# Substitutions in a minibinder against a Sulfurimonas Nudix protein

The surface that the binder covers on its target, a Nudix hydrolase domain-containing protein from Sulfurimonas, consists mainly of a helix and neighboring loops, with a mix of charged, polar and hydrophobic side chains. All structures and outcomes here come from computation, not measurement.

Target sequence: MDKFVVGFAFTEDGNSVLLIKKNRPEWQAGCLNGVGGKIEGGETPDQAMIRECLEETGLYLDWSCRGLMKGKNNDGAIFQCHIFYAHDNGIENFQQMEDEILNIYPTNLLWMREKVDNLRFLIPYGCHNDSKPFMTLTY

Starting binder, 69 residues: MSEEQEKQLKELREMLKEYLSEEQLDEFEESVRENGLKSSLKKLAKIFAKAPPEEFRARAEIIVSLAQQ

Computed backbone of the complex, before any changes:
Amino acid sequence: MDKFVVGFAFTEDGNSVLLIKKNRPEWQAGCLNGVGGKIEGGETPDQAMIRECLEETGLYLDWSCRGLMKGKNNDGAIFQCHIFYAHDNGIENFQQMEDEILNIYPTNLLWMREKVDNLRFLIPYGCHNDSKPFMTLTY
Amino acid sequence: MSEEQEKQLKELREMLKEYLSEEQLDEFEESVRENGLKSSLKKLAKIFAKAPPEEFRARAEIIVSLAQQ
Repeated sequence: MDKFVVGFAFTEDGNSVLLIKKNRPEWQAGCLNGVGGKIEGGETPDQAMIRECLEETGLYLDWSCRGLMKGKNNDGAIFQCHIFYAHDNGIENFQQMEDEILNIYPTNLLWMREKVDNLRFLIPYGCHNDSKPFMTLTY
Repeated sequence: MSEEQEKQLKELREMLKEYLSEEQLDEFEESVRENGLKSSLKKLAKIFAKAPPEEFRARAEIIVSLAQQ
């Protein structure tokens, strides 16, 4: 089973979000997604989320786990992805740490963007920093 | 190797010696020489992610500071 994390970091008012233009894996190439990656051996999901954020953005953020994605990949392999949210105006201080390009996007203009399909659910769910039910997506 | 680069590496080693083993320090310094500081911060992030929780913020802030240089 492959285990992943993905994180969506917003400004405190929820009006802007930090996203990465993916080069890989191939099915995401050219699409926007949150910061994230594979959970490595010996890590909790929380540790992996913080590590991926440091590696990709140079930021340390206080992540809250608010959801879980699970299902089967196109090749039949089972996956889980823990979904994290952060709200911190400090996201404007991100660094371009890797070859995949980071930017901050107005949340209300993302409909115009090439993005991983489930962001249409994940971003509206998390853009406000409020109490909300735990979200589960099954593919 | 310039004197400025060697001074930088010495300062990094002093900063990190309480967090990394001698082997990890050698490996990190080699990565900085070959790939530069920013590219090498991934190695620190992986090590620090496994640190005890009470130490995690301080170690992460080292990476944040170095990434901004």

The binder meets this surface with helices 3 and 4. Each step modifies the baseline, the best design so far. Residues belong to the binder unless assigned to the target.

## Step 1: K42->L

Q: What happens when K42 in helix 3 becomes leucine?

A: K42->L is expected to reduce affinity greatly. The lysine lies against target E55 and E98, forming a salt bridge with the latter. The variant has no reliable placement, perhaps because leucine cannot complement these acids.

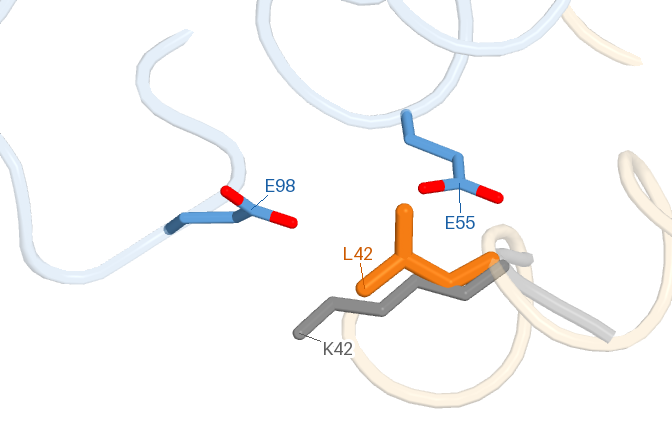
K42->L overlaid on the earlier pose, with the old side chain gray, the new one orange and target E55 and E98 blue. Only one of the repeated predictions is pictured each time, with dashes for its possible hydrogen bonds; the text goes by what most predictions agree on, which may be fewer bonds.

## Step 2: K38->N

Q: How does asparagine fare at position 38 in helix 3?

A: With K38->N, predicted affinity falls. The lysine rests on target M97, which the shorter asparagine may struggle to reach, though the variant's pose is uncertain.

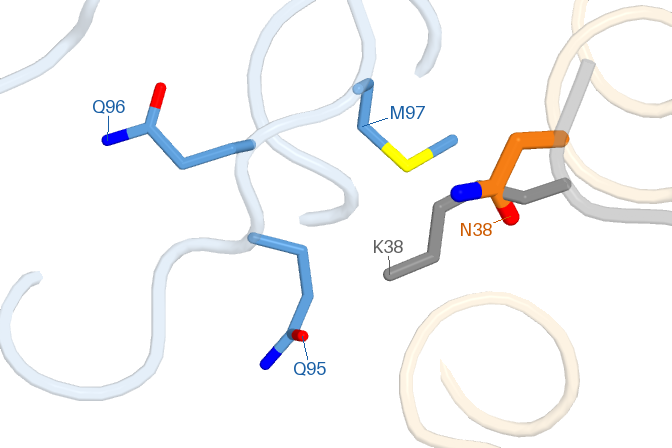
K38->N beside target Q95, Q96 and M97.

## Step 3: V64->A

Q: What does alanine do in place of V64 in helix 4?

A: V64->A is expected to enhance affinity greatly and joins the baseline. Both side chains touch target L59 and Y60, but the surroundings shift. K42 gains a hydrogen bond to the backbone of target M97, A45 meets target L54, and K46 settles against target E55. Meanwhile, L41 leaves target M97 and A60 leaves target L54. The smaller residue may let the helices seat better.

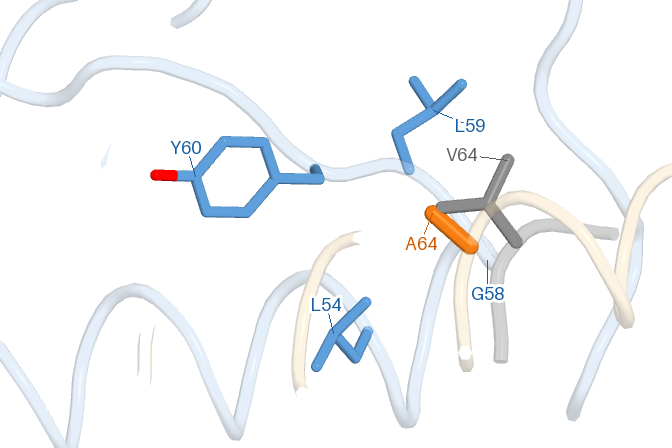
V64->A with target L54, G58, L59 and Y60.

## Step 4: K46->P, A60->W, A67->D

Q: What follows from proline in helix 3 with tryptophan and aspartate in helix 4?

A: Together, K46->P, A60->W and A67->D are predicted to destabilize the complex severely. In the baseline, K46 forms salt bridges with target E40 and E55, A60 touches target Y60, and A67 meets target G58 and M97. No dependable pose emerges. Helix distortion, crowding or altered charge could each contribute.

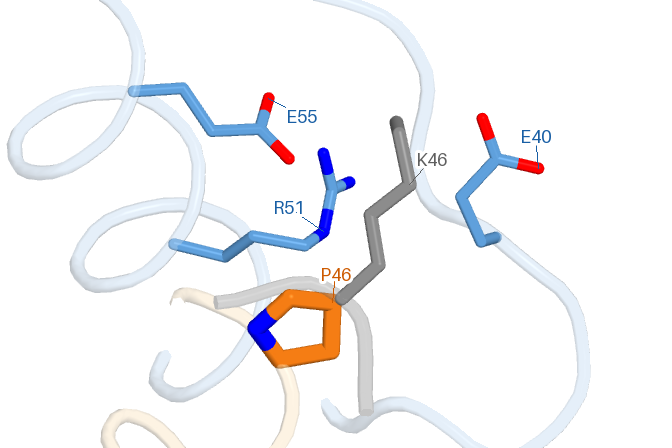
K46->P with target E40, R51 and E55.

## Step 5: A51->L

Q: What if A51, in the loop between these helices, becomes leucine?

A: Predicted affinity rises with A51->L, which is carried forward. Either residue hydrogen-bonds through its backbone to target Q47. Elsewhere, K38 gains a hydrogen bond to the backbone of target Q96, while R57 loses its salt bridge with target D62. These contacts do not clearly explain the gain.

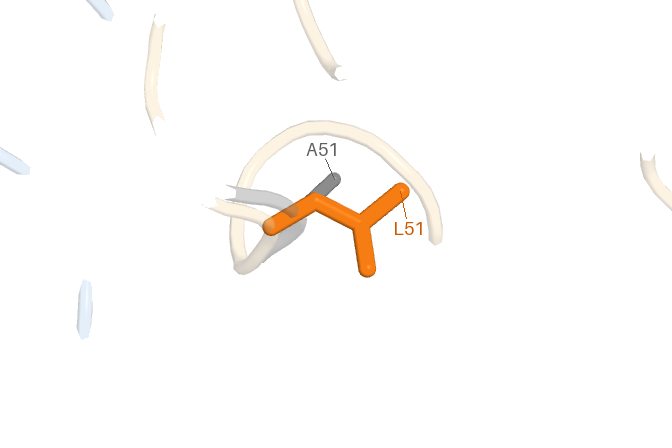
A51->L, with no target residue near enough to draw.

## Step 6: F56->R

Q: How does arginine compare with F56 in helix 4?

A: The F56->R variant is expected to be a much weaker binder. Phenylalanine nestles against target Q47, I50 and R51. The variant adopts a different pose, with arginine touching target M97 and hydrogen-bonding to its backbone. A positive charge probably suits the original site poorly, given target I50 and R51.

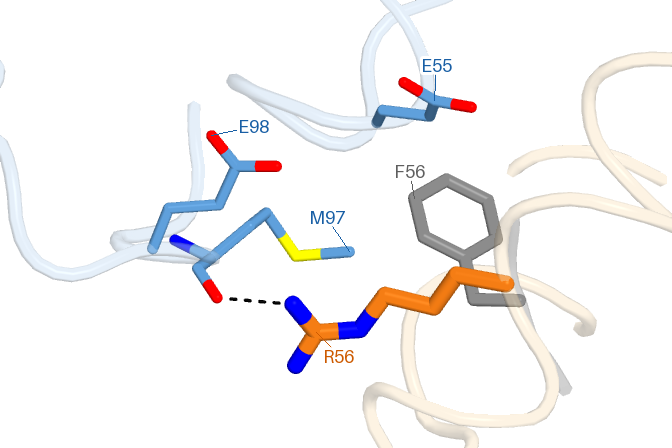
F56->R near target E55, M97 and E98, with the old binder overlaid on the new pose.

## Step 7: A64->I

Q: What is the effect of isoleucine at position 64?

A: A64->I makes predicted affinity fall sharply. Alanine fits against target L59 and Y60, whereas the variant cannot be placed with confidence. Given the earlier result with valine, branching close to the backbone seems unwelcome here.

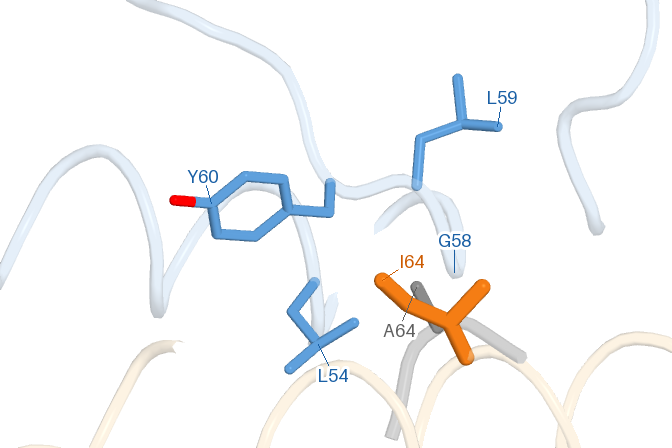
A64->I with target L54, G58, L59 and Y60.

## Step 8: A49->G, F56->Q, A64->L

Q: What happens when positions 49, 56 and 64 change together?

A: With A49->G, F56->Q and A64->L, the modelled interface deteriorates badly. A49, in helix 3, touches target E43 and R51, and its backbone hydrogen-bonds to target Q47. F56 and A64 supply hydrophobic contacts. The variant finds no convincing pose, and no single substitution can be blamed.

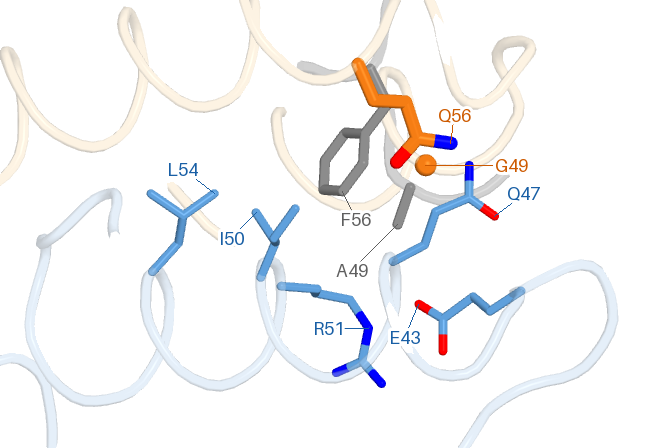
F56->Q and A49->G overlaid on the earlier pose, near target E43, Q47, I50 and R51.

## Step 9: A49->E

Q: How does glutamate fare at position 49?

A: A49->E is predicted to destabilize the complex greatly. It gains a salt bridge with target R51, but approaches the like charges of target E40 and E43 and loses the backbone bond to target Q47. K38, A45 and K46 also lose contacts. Bulk and repulsion plausibly outweigh the new bridge.

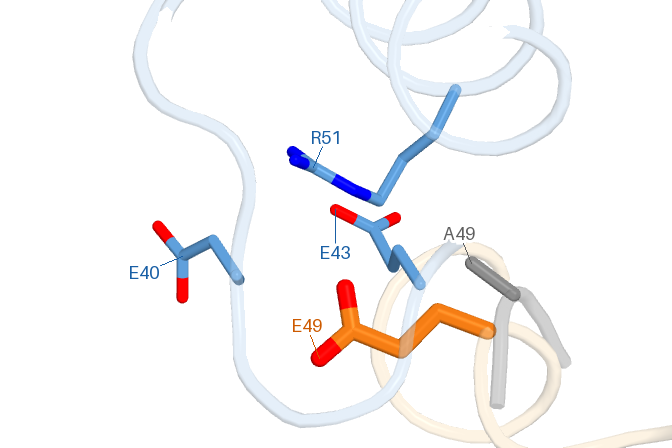
A49->E among target E40, E43 and R51.

## Step 10: A49->S, A64->E, A67->R

Q: What if three interface alanines become polar or charged?

A: The combination A49->S, A64->E and A67->R is expected to reduce affinity. S49 and E64 keep the alanines' contacts, adding hydrogen bonds to target E43 and the backbone of target Y60, respectively. R67 bonds to the backbone of target G58 and N93 but leaves target M97. K50 gains a salt bridge with target E40, and Q68 loses its bond to target N93. The new bonds may not repay the cost of stripping water from polar groups, though individual effects are unresolved.

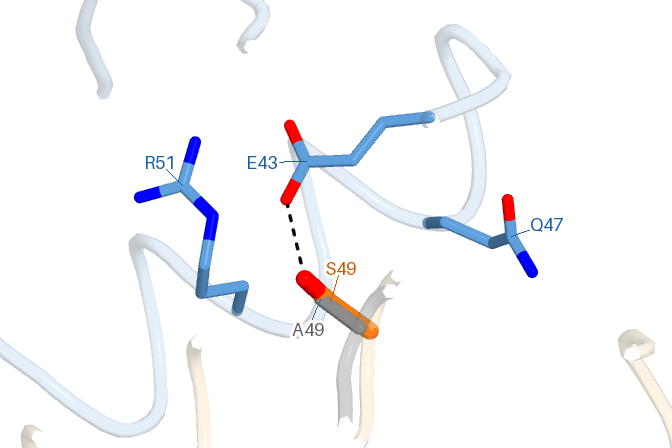
A49->S with target E43, Q47 and R51.

## Step 11: A45->E

Q: What does glutamate do at position 45 in helix 3?

A: Predicted affinity falls steeply with A45->E. Alanine rests on target L54, and the variant has no trustworthy pose. A larger, negative side chain probably fits poorly against that leucine and near target E55.

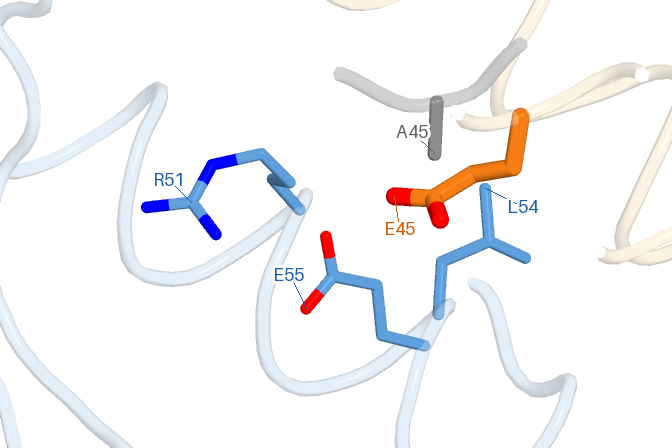
A45->E beside target R51, L54 and E55.

## Step 12: Q5->E, L12->A, E61->Q

Q: What comes of two substitutions in helix 1 and one in helix 4?

A: With Q5->E, L12->A and E61->Q, the design is expected to be a stronger binder and becomes the baseline. Positions 5 and 12 make no lasting target contact before or after, while position 61 touches target Y60 either way. The contacts neither explain the gain nor single out its source.

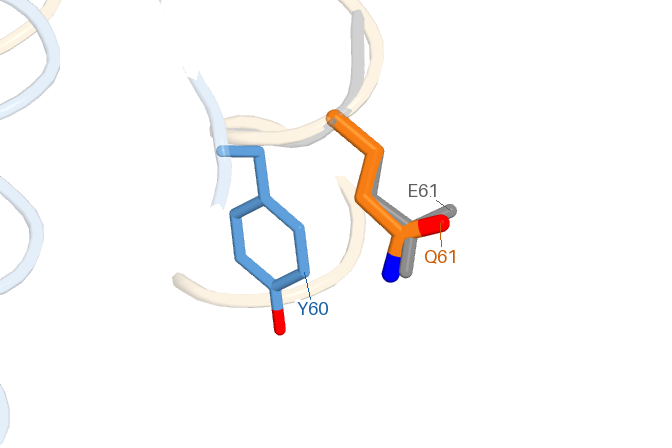
E61->Q beside target Y60.

## Step 13: K46->L

Q: How does leucine compare with K46 in helix 3?

A: K46->L is predicted to destabilize the complex. Leucine touches target E40 and R51 but cannot make lysine's salt bridges with target E40 and E55, a likely cost. R57 also loses its contacts with target I50 and Y60.

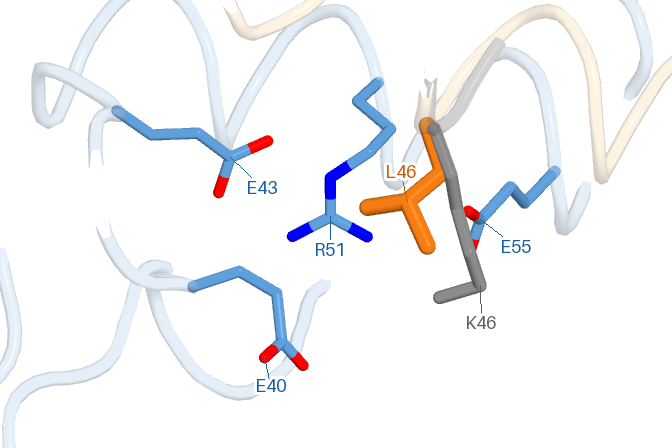
K46->L with target E40, E43, R51 and E55.

## Step 14: A49->M

Q: What happens with methionine at position 49?

A: A49->M is expected to reduce affinity sharply. Methionine adds contact with target E40, but the backbone bond to target Q47 disappears. A45 loses its packing against target L54, as does K46 against target R51. Since methionine is neutral, size is the likelier problem.

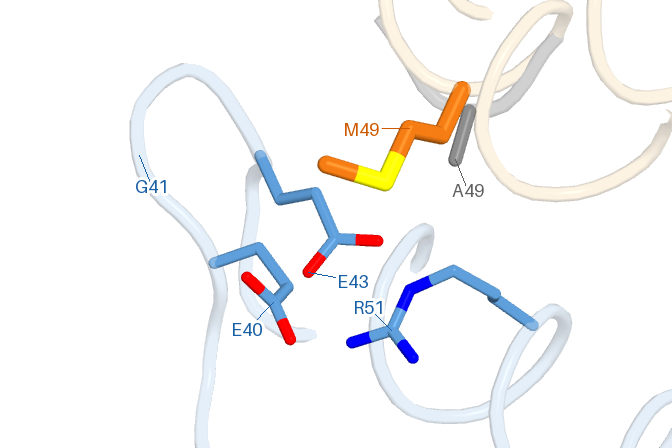
A49->M with target E40, G41, E43 and R51.

## Step 15: A49->Q

Q: What does glutamine do at the same position?

A: The modelled interface deteriorates greatly with A49->Q. Glutamine hydrogen-bonds to target E40 and R51, yet the bond to target Q47 is lost, along with packing by A45 and K46. Glutamate, methionine and glutamine share this pattern, suggesting that long side chains displace helix 3.

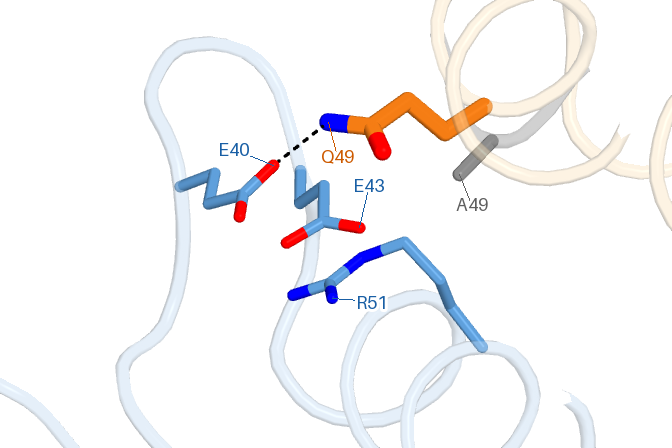
A49->Q among target E40, E43 and R51.

## Step 16: K46->M

Q: How does methionine fare at position 46?

A: Predicted affinity falls with K46->M. Like leucine, methionine lies against target E40 and R51 without forming salt bridges. Lysine's charge thus appears worthwhile despite the nearby positive charge of target R51.

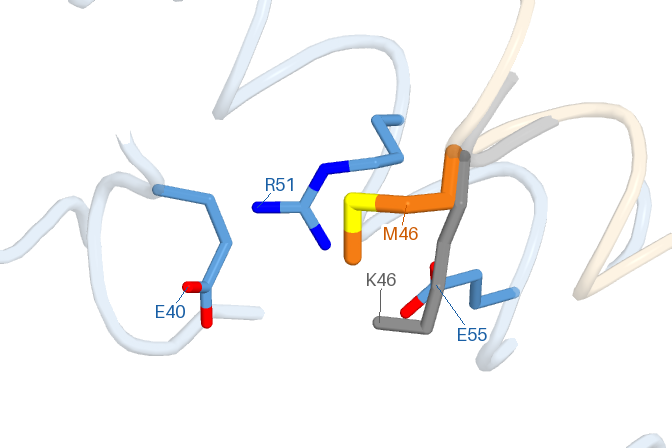
K46->M with target E40, R51 and E55.

## Step 17: R57->K

Q: What if R57 in helix 4 becomes lysine?

A: R57->K leaves predicted affinity essentially unchanged, and the baseline keeps arginine. Arginine touches target I50 and hydrogen-bonds to target Y60, whereas lysine only grazes that tyrosine. Those contacts apparently contribute little.

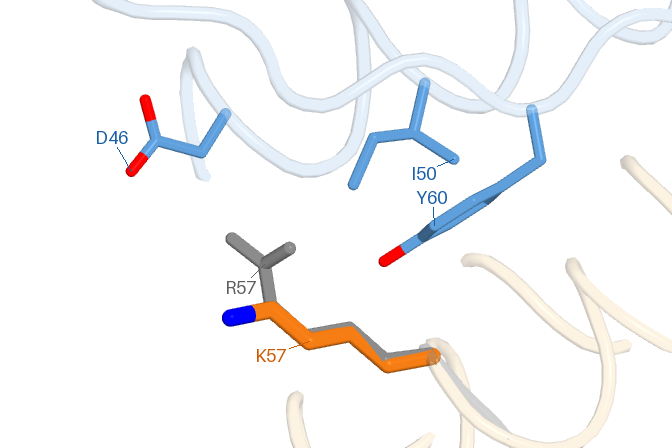
R57->K near target D46, I50 and Y60.

## What this target wants from a binder

The best design carries Q5->E, L12->A, A51->L, E61->Q and V64->A. Its interface is confidently modelled, and it is expected to be a much stronger binder than the starting design.

Final sequence: MSEEEEKQLKEAREMLKEYLSEEQLDEFEESVRENGLKSSLKKLAKIFAKLPPEEFRARAQIIASLAQQ

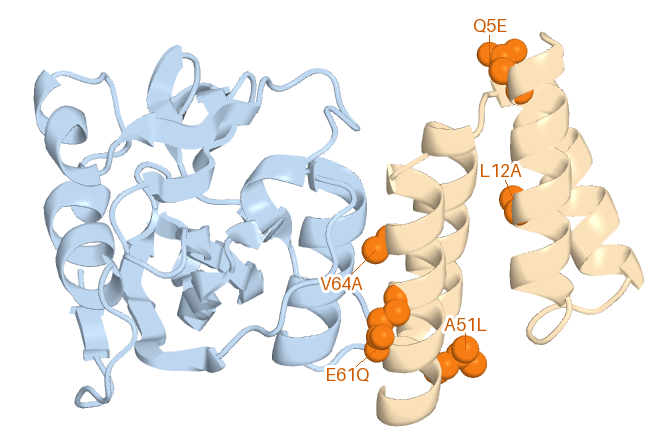
The final complex, with the target pale blue, the binder pale orange and the substituted side chains as orange spheres.

The predictions favor alanine at three close contacts: position 45 against target L54, position 49 against target E43 and R51, and position 64 against target L59 and Y60. They also favor aromatic F56 against target I50, long K38 over target M97, and positive K42 and K46 beside the target's acidic E40, E55 and E98. Leucine is preferred to alanine at 51, while 57 accepts arginine or lysine.

They argue against long side chains at 49, valine or isoleucine at 64, glutamate at 45, arginine at 56, and hydrophobic replacements for K42 or K46. On this modelled surface, added hydrogen bonds and salt bridges seem to count for less than preserving the close fit of the two helices.